# Shaping a nanobody against CpoB

The target is the cell division coordinator CpoB from Gammaproteobacteria: MNPKHAAGLVLLLGLGWGLAGTAPAGQGDLEARVTKLEQRLDSGALIEMMNTLDALQREVRELRGEVEMQGHALEQLRKRQHDLYLDIDRRLQALEAARTLPTAPAATPANSTAAPAAGAPQAPGGTGGQGATPEAIRAAYEKALAILHDGRYAEAAQAFTDFLARYPRNPYSDNAQYWLGETWYVSRDYDRALAEFTKVVQDYPDSPKVPDALLKIGFVQYEKKQWDAARRTLEAVVGRYPGTTAARLAARRLDRMKREGH

The starting nanobody is: EVQLVESGGGVVQPGGSLRLSCAASGFTVRYANMYWYRQAAGIERELIARILPFPPPYYVDSVKGRFTISRDNSENTMYLQMNSLRAEDTGLYYCAASKYSERSGRTIKYWGQGTLVTVSS

The predicted pose of the binder on its target:
């Protein structure tokens, strides 16, 4: 028998000793044993609870640190994804602009007084700019887009706003309106983002940007915790624009919302 | 096959009313962008009203308050209610629709044949 269990067994054998007609000493021994057990239980339980609390506090601090690191990684990933979208859009716009430019052999540049360049997009009426050439409009759009790509969001928002005011109804108007909304979205100004994306859907209803703008409206509504509005908007993306990337992303967000209980 | 069929045109006196209908087949009007255009003699076709899946409708200033665009998704039909008609409203009225085509990956615009509205004394 172990010495510690022999102390417990001595307690049990102490009942045998009490049978030998000794009562008072047996009671004093039991009281001492009970006190010792109480002290060990209280001390052991407190020490275990303190160790458990320390371990839990340590784990909470580690989890908080991990959440903060993941938050930074997500923000960096969002920025990189945004930069890719800007680069792709710039390249697509350049390809579309090249398709609409004349492909005739290069004319003599210094002596050409030819009529306005063939294939230049006709700006809608209402421009005040007498020098609003297709090249000037494209340059202004690309400048605003470059400011956004540099992460200068307040300046980008101003540049797109000025572009839309100066060159209403031009070939880039729908894209500029979309990027103005995106600028506010990346800045987490969801009220302004919602307003500007809504203008894409309302003012340019046939634009290739509408599926993406409608998706972003749904995402803004999600960020604002407007669950019913977000669900309705995202369902509209899926129903109106089947087979698009926007529809796939909307469907994935809807699935996520369902798992979240929304 | 997508088709748009206008009806309801005719001759009416100034201050009168007409209701134009645009019956759609080959797609549902619920998800489409729908339009009314007007073409007067010697003038380019102009957009006068637009209805989207989302409110509000658009109206050109010359018809605001007099014309109302609406749709009936159950009858797959768009309407143009024209009140307080003026001689300047005389022209050929076209229905148009825009719908995303999954096959082509882009939005395609479809036109009706037009219905004539004449406002004369």
């Amino acid at each position: 028998m172990n010495p510690k269990h022999a102390a417990g067994l001595v307690l049990l054998l102490g009942l045998g000793w009490g049978l030998a007609g000794t009562a008072p000493a047996g009671q004093g021994d039991l009281e001492a044993r009970v006190t010792k057990l109480e002290q060990r239980l209280d001390s052991g339980a407190l020490i275990e609870m303190m160790n458990t609390l320390d371990a839990l506090q340590r784990e909470v601090r580690e989890l908080r640190g991990e959440v903060e690191m993941q938050g930074h990684a997500l923000e960096q990933l969002r920025k990189r994804q945004h930069d890719l979208y800007l680069d792709i859009d710039r390249r697509l716009q350049a390809l579309e602009a090249a398709r609409t430019l004349p492909t005739a052999p290069a004319a003599t540049p210094a002596n050409s007084t030819a009529a306005p360049a063939a294939g230049a997009p006709q700006a809608p009426g209402g421009t005040g700019g007498q020098g609003a050439t297709p090249e000037a409009i494209r340059a202004a759009y690309e400048k605003a887009l470059a400011i956004l790509h540099d992460g200068r969001y307040a300046e980008a928002a101003q540049a797109f706003t000025d572009f839309l005011a100066r060159y209403p109804r031009n070939p880039y108007s729908d894209n500029a309106q979309y990027w103005l909304g995106e600028t506010w979205y990346v800045s987490r100004d969801y009220d302004r983002a919602l307003a500007e994306f809504t203008k894409v859907v309302q003012d340019y209803p046939d634009s290739p940007k509408v599926p993406d703008a409608l998706l972003k409206i749904g995402f803004v509504q999600y960020e604002k915790k407007q669950w019913d509005a977000a669900r309705r908007t995202l369902e509209a993306v899926v129903g109106r624009y089947p087979g698009t990337t926007a529809a796939r992303l909307a469907a994935r967000r809807l699935d996520r919302m369902k798992r979240e209980g929304h | 096959e997508v088709q748009l069929v206008e009806s309801g045109g005719g001759v009416v006196q100034p201050g009168g009313s007409l209701r134009l209908s645009c019956a759609a087949s080959g797609f549902t009007v619920r998800y489409a962008n729908m339009y009314w255009y007007r073409q007067a003699a010697g003038i380019e076709r102009e957009l006068i009203a637009r209805i989207l899946p989302f409110p509000p409708p658009y109206y050109v200033d010359s018809v605001k308050g007099r014309f109302t665009i609406s749709r009936d998704n159950s009858e797959n039909t768009m309407y143009l209610q024209m009140n307080s008609l003026r001689a300047e409203d005389t022209g050929l009225y076209y229905c148009a629709a825009s719908k995303y085509s999954e096959r082509s990956g882009r939005t395609i615009k479809y036109w009706g044949q037009g219905t004539l509205v004449t406002v004369s004394s």

The site on CpoB includes helical residues such as Val201, Gln202, Leu214 and Arg240, and loop residues Pro205, Asp206 and Tyr241 to Thr244. Numbering is sequential along each chain, not by an antibody scheme, so numbers above 121 always belong to the target. Replacements are always in the nanobody, whose binding loops are CDR1, CDR2 and CDR3.

Every structure, gain, loss and tie here is computed rather than measured. Each round modifies the working design, the best so far.

## The three binding loops

Problem: What do Asn33Tyr in CDR1 and Arg50Gln in CDR2 do to the starting design?

Solution: The pair is predicted to be harmful and is dropped. Neither design docks reliably, so contacts cannot explain the difference.

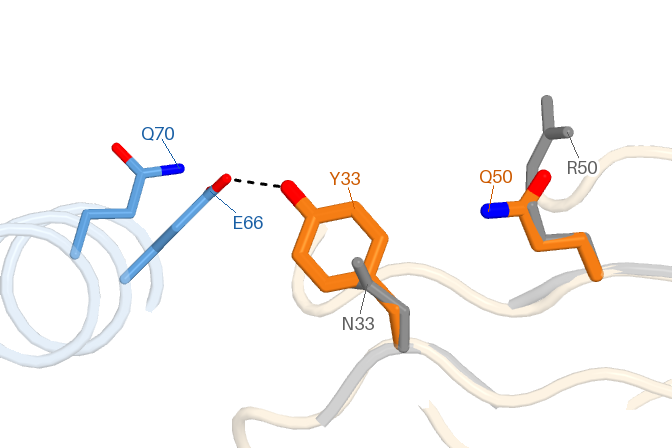
Asn33Tyr and Arg50Gln are overlaid near target Glu66 and Gln70, with old side chains gray, new ones orange and target residues blue. These views use one predicted model apiece and draw its polar contacts as dashes; a bond that most other predictions lack is treated as absent in the text.

Problem: How do Leu52Trp in CDR2 and Glu102Trp in CDR3 fare?

Solution: The variant scores below the start, which remains the working design. Again there is no trustworthy placement to interpret.

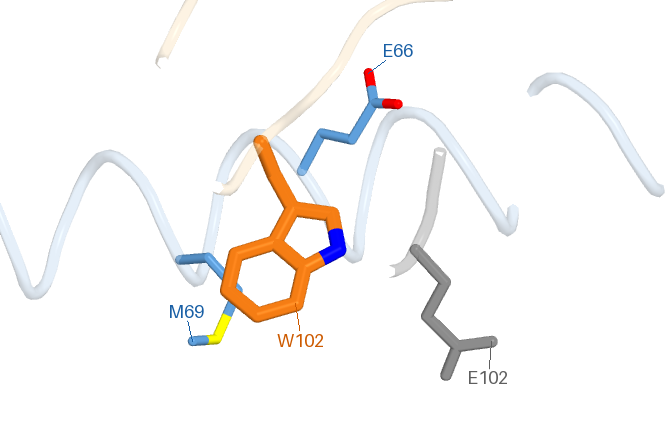
Glu102Trp is overlaid near target Glu66 and Met69.

Problem: What follows from Phe54Leu and Tyr58Lys in CDR2, with Lys99Val in CDR3?

Solution: Predicted binding is stronger, and all three are carried forward. The nanobody now adopts a credible pose, with Leu54 against the target's largely hydrophobic Leu214, Ile217 and Thr233. Lys58 only grazes Gln202, as Val99 does Arg240. No single replacement can be given the credit.

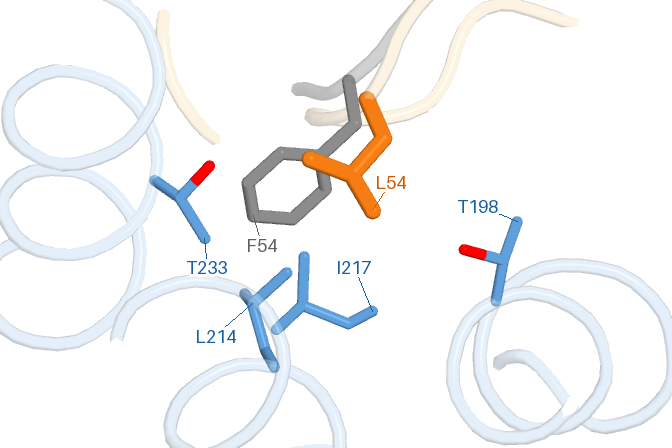
Phe54Leu is overlaid near target Leu214, Ile217 and Thr233.

Problem: What about Asn33Asp in CDR1, with Leu54Val and Lys58Gln in CDR2?

Solution: Predicted affinity falls sharply, and the pose becomes uncertain. In the working design, Asn33 hydrogen-bonds to the backbone of target Pro205. Aspartate lacks its donor group, and valine has less reach than leucine, so either could contribute.

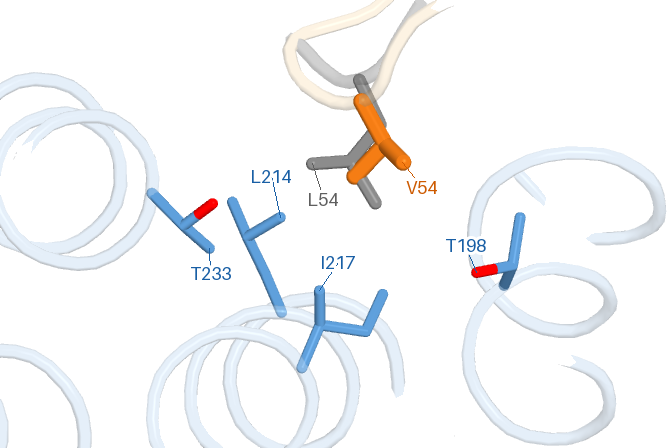
Leu54Val is shown with target Leu214, Ile217 and Thr233.

Problem: How does Thr107Ile in CDR3 fare alone?

Solution: It is predicted to be very harmful. Thr107 rests against target Asp206, whereas the variant has no dependable pose. A small polar side chain may suit that charged neighbor better in this design.

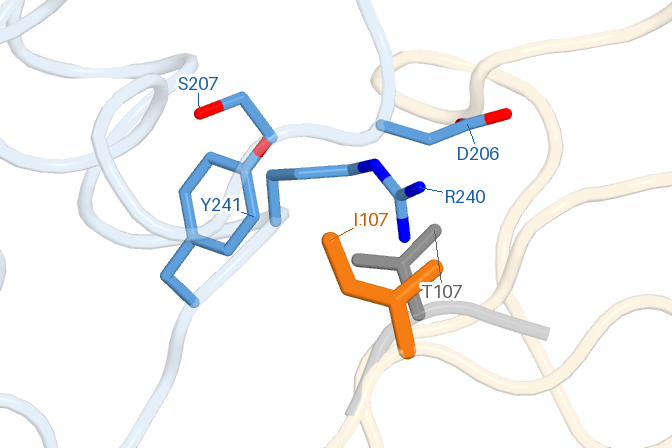
Thr107Ile is shown with target Asp206 and Ser207.

## CDR1 and CDR2

Problem: What does Tyr31Asp do in CDR1?

Solution: Predicted affinity rises, and Asp31 is kept. Tyrosine lay against target Glu235, Ala236 and Gly239; aspartate instead forms a salt bridge with Arg240, a plausible source of the gain. The pose also shifts. Nanobody Tyr35 hydrogen-bonds to Asp206 and the Pro55 backbone to Gln202, while Leu54 leaves its earlier partners and meets Gln202.

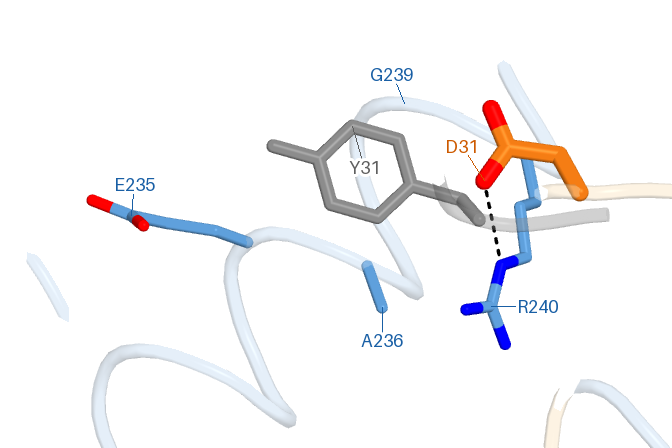
Tyr31Asp is shown with target Glu235, Ala236, Gly239 and Arg240.

Problem: What happens when Leu54Phe returns the starting residue to CDR2?

Solution: It is predicted to be harmless but no better, so Leu54 stays. Leucine contacts target Val201 and Gln202; phenylalanine, in a shifted pose, contacts Val201, Leu214 and Arg240. This surface seems to accept either hydrophobic side chain.

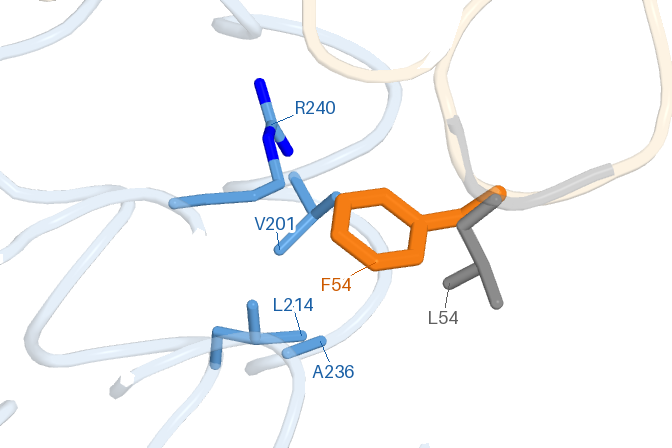
Leu54Phe is overlaid near target Val201, Leu214 and Arg240.

Problem: What is the effect of Asn33Met in CDR1?

Solution: The variant is expected to be a much weaker binder and cannot be placed reliably. Asn33 hydrogen-bonds to both the target's Pro205 backbone and Asp206. Methionine, like aspartate earlier, cannot donate such bonds, suggesting that the amide matters.

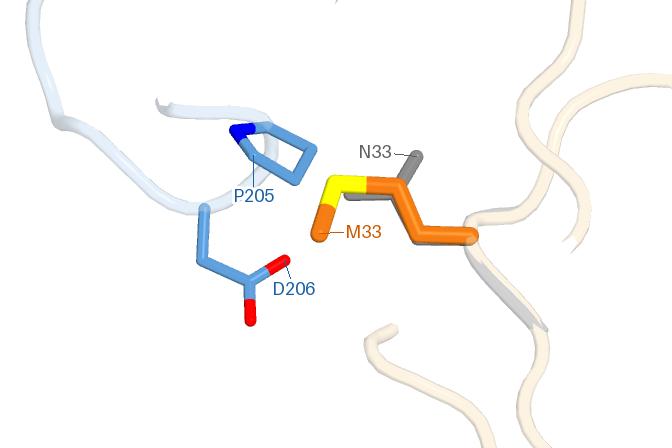
Asn33Met is laid onto the earlier pose near target Pro205 and Asp206.

## CDR3 and its neighbors

Problem: How does Glu102Thr in CDR3 compare?

Solution: It scores below the working design. Glutamate lies against target Pro242, which threonine only brushes from a different pose. The shorter side chain may lack the necessary reach.

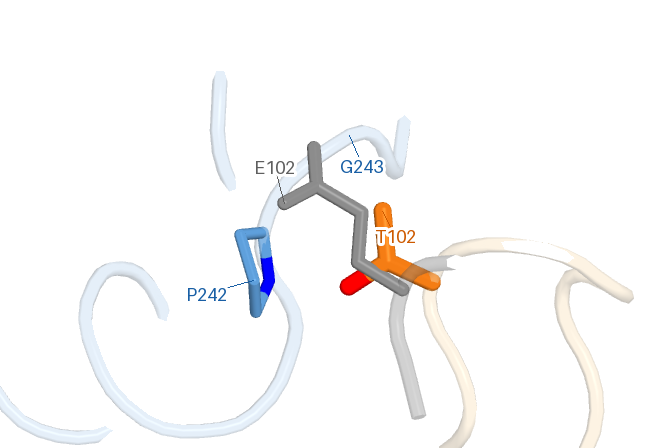
Glu102Thr is shown with target Pro242 and Gly243.

Problem: What comes of Pro55Leu in CDR2, with Tyr100Glu and Glu102Phe in CDR3?

Solution: Predicted binding is far weaker, with no settled pose. Tyr100 had covered target Tyr241, Pro242 and Thr244 and hydrogen-bonded to the Pro242 backbone. Losing its ring could be costly, but Pro55's backbone bond to Gln202 and Glu102's contact with Pro242 are also at stake.

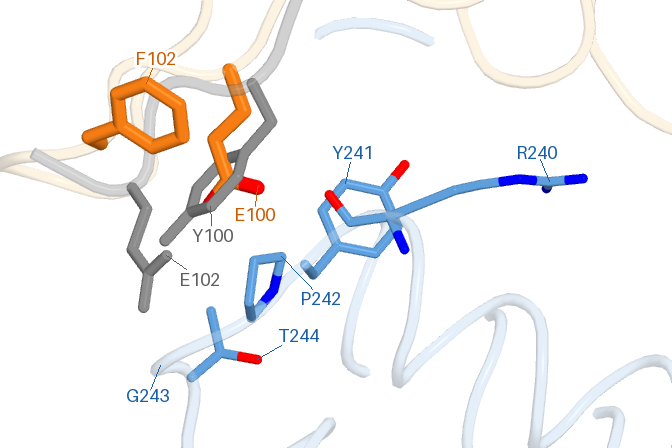
Tyr100Glu and Glu102Phe are laid onto the earlier pose near target Tyr241, Pro242 and Thr244.

Problem: What does Ser98Lys do in CDR3?

Solution: Predicted affinity falls steeply, and docking becomes unreliable. Ser98 hydrogen-bonds to target Asp206. Although lysine offers a complementary charge, it is probably too long for a space that serine already spans.

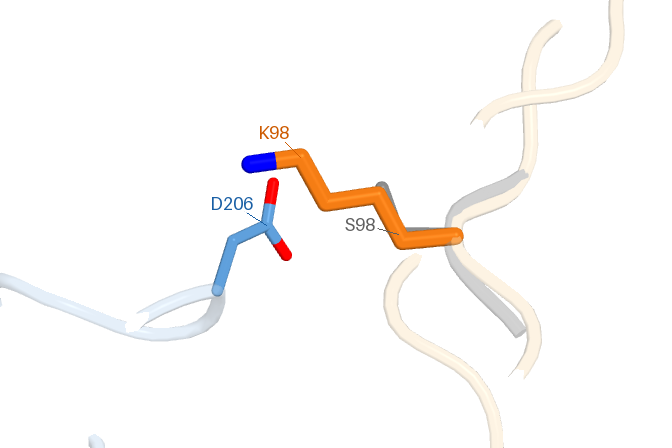
Ser98Lys is laid onto the earlier pose near target Asp206.

Problem: How do Asp31Gly in CDR1 and Glu102Gln in CDR3 fare together?

Solution: They score far below the working design and leave no convincing pose. Glycine removes the salt bridge to target Arg240 and may loosen the loop, while glutamine keeps the length that reached Pro242 but loses the charge. Their effects cannot be separated.

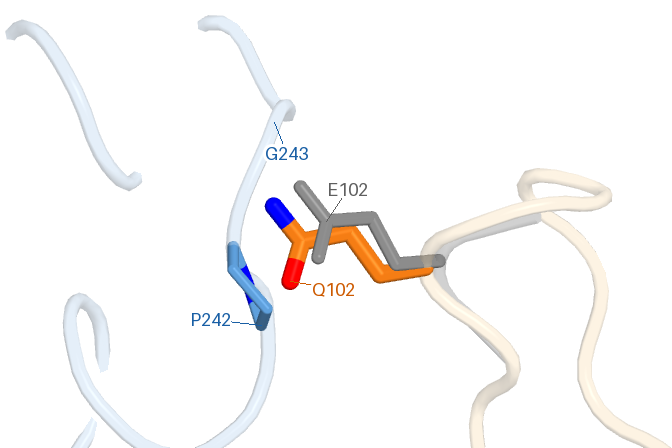
Glu102Gln is laid onto the earlier pose near target Pro242 and Gly243.

## Around target Arg240

Problem: What is the effect of Pro53Val in CDR2?

Solution: It is predicted to be helpful and joins the working design. Proline touched target Arg240; valine also reaches Leu214, as does Leu54 once the pose shifts. The nanobody's Arg30 backbone gains a hydrogen bond to Arg240. These gains apparently outweigh the costs: Asn33 and Tyr35 lose their bonds to Asp206, Leu54 loses its packing against Gln202, and framework Arg71 approaches the similarly charged Arg240.

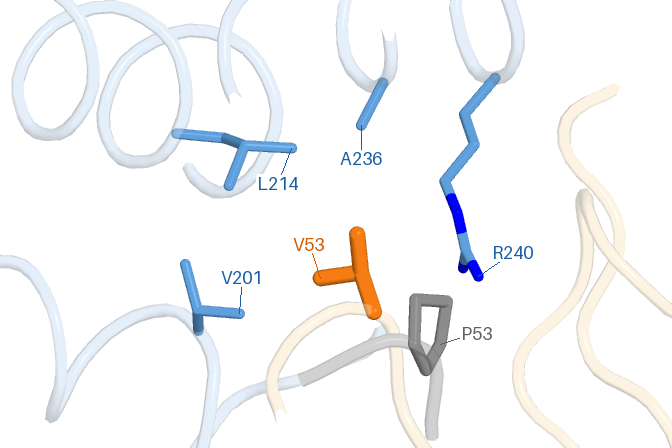
Pro53Val is shown with target Leu214 and Arg240.

Problem: What about Arg30Glu and Asp31Asn in CDR1, with Thr107Ile in CDR3?

Solution: The variant is expected to be a weaker binder, though the contacts do not show why. Glu30 keeps the backbone bond to target Arg240. Asn31 touches Arg240 as aspartate did and adds a bond to the Gly239 backbone. Ile107 this time retains the contact with Asp206.

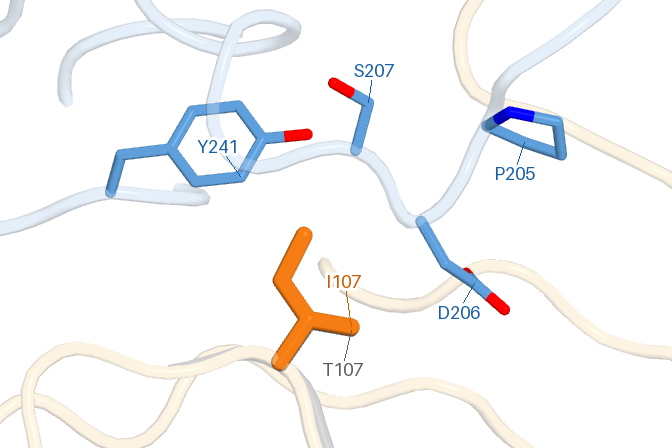
Thr107Ile is shown with target Pro205, Asp206 and Ser207.

Problem: What do Tyr100Trp and Glu102Lys do in CDR3?

Solution: Predicted binding is stronger, and both are kept. By this stage Tyr100 lay against only target Tyr241 and Thr244. Tryptophan adds Arg240 and Pro242, plus a hydrogen bond to the Pro242 backbone. Lys102 meets Pro242 as glutamate did. The broader ring is a plausible cause, but it is not tested alone.

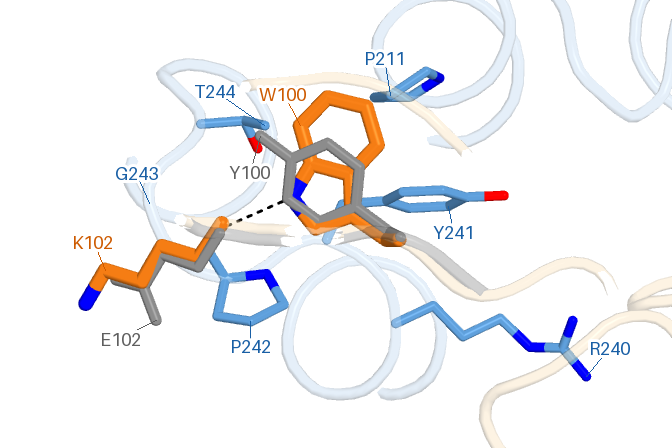
Tyr100Trp and Glu102Lys are shown with target Arg240, Tyr241, Pro242 and Thr244.

Problem: How do Leu52Asp and Pro55Leu in CDR2 compare?

Solution: They score far below the working design, in a different pose. Leu52 had rested on target Gln202 and Pro205; Asp52 instead meets Ala236 and forms a salt bridge with Arg240. Position 55 moves from grazing Gln202 to contacting Leu214, Arg240 and Tyr241. The new contacts apparently fail to repay the lost arrangement.

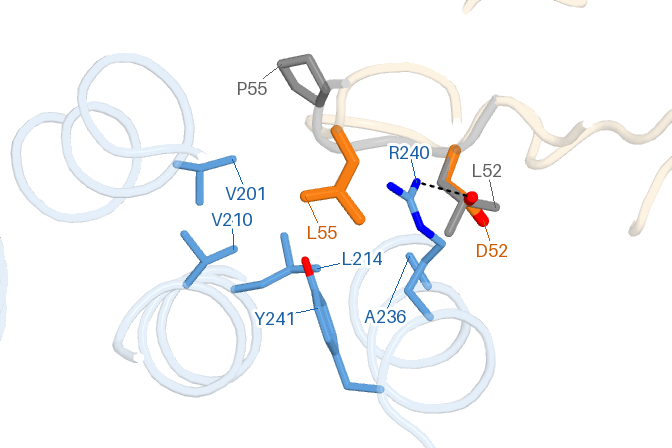
Leu52Asp and Pro55Leu are overlaid near target Leu214, Ala236, Arg240 and Tyr241.

Problem: What does Ala32Ile do in CDR1?

Solution: It is predicted to be very harmful, and the pose becomes uncertain. Ala32 hardly reaches target Arg240, so lost contact explains little. Isoleucine may crowd the interface or distort its own loop.

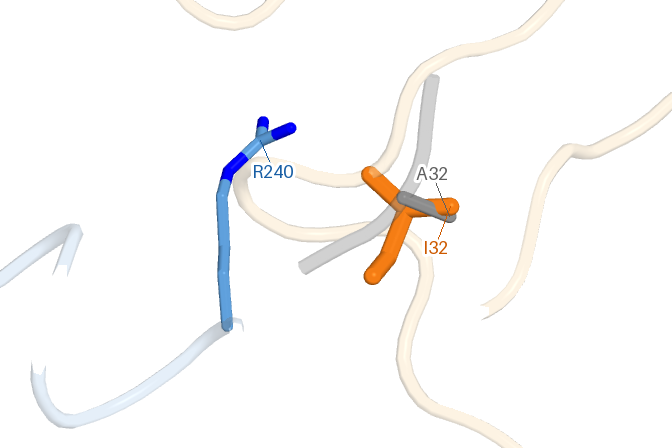
Ala32Ile is laid onto the earlier pose near target Arg240.

## The whole interface

The best design carries Tyr31Asp, Pro53Val, Phe54Leu, Tyr58Lys, Lys99Val, Tyr100Trp and Glu102Lys, and scores far above the start: EVQLVESGGGVVQPGGSLRLSCAASGFTVRDANMYWYRQAAGIERELIARILVLPPPKYVDSVKGRFTISRDNSENTMYLQMNSLRAEDTGLYYCAASVWSKRSGRTIKYWGQGTLVTVSS

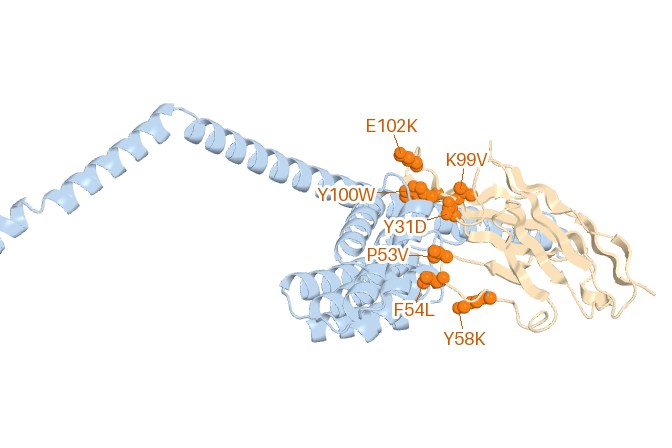
The final complex shows CpoB in pale blue and the nanobody in pale orange, with side chains that differ from the start as orange spheres.

The predictions favor a hydrophobic CDR2, with Leu52 against target Gln202 and Pro205, Val53 against Leu214 and Arg240, and leucine or possibly phenylalanine at 54 beside Val201. They also favor aspartate at 31 near Arg240, although its salt bridge does not persist in the final model. In CDR3 they favor a large aromatic at 100 across target Arg240 to Thr244, and a long side chain, apparently of either charge, at 102 beside Pro242.

Polar groups complete the modelled interface. Asn33 bonds to the target's Pro205 backbone and Arg240, Arg50 to the Gln202 backbone, and Ser98 to Asp206, with Thr107 alongside. The predictions argue against added bulk at 32 or 98, losing the amide at 33, isoleucine at 107 and threonine at 102. Acidic residues at 52 or 100 also look unfavorable, though they are tested only alongside other replacements.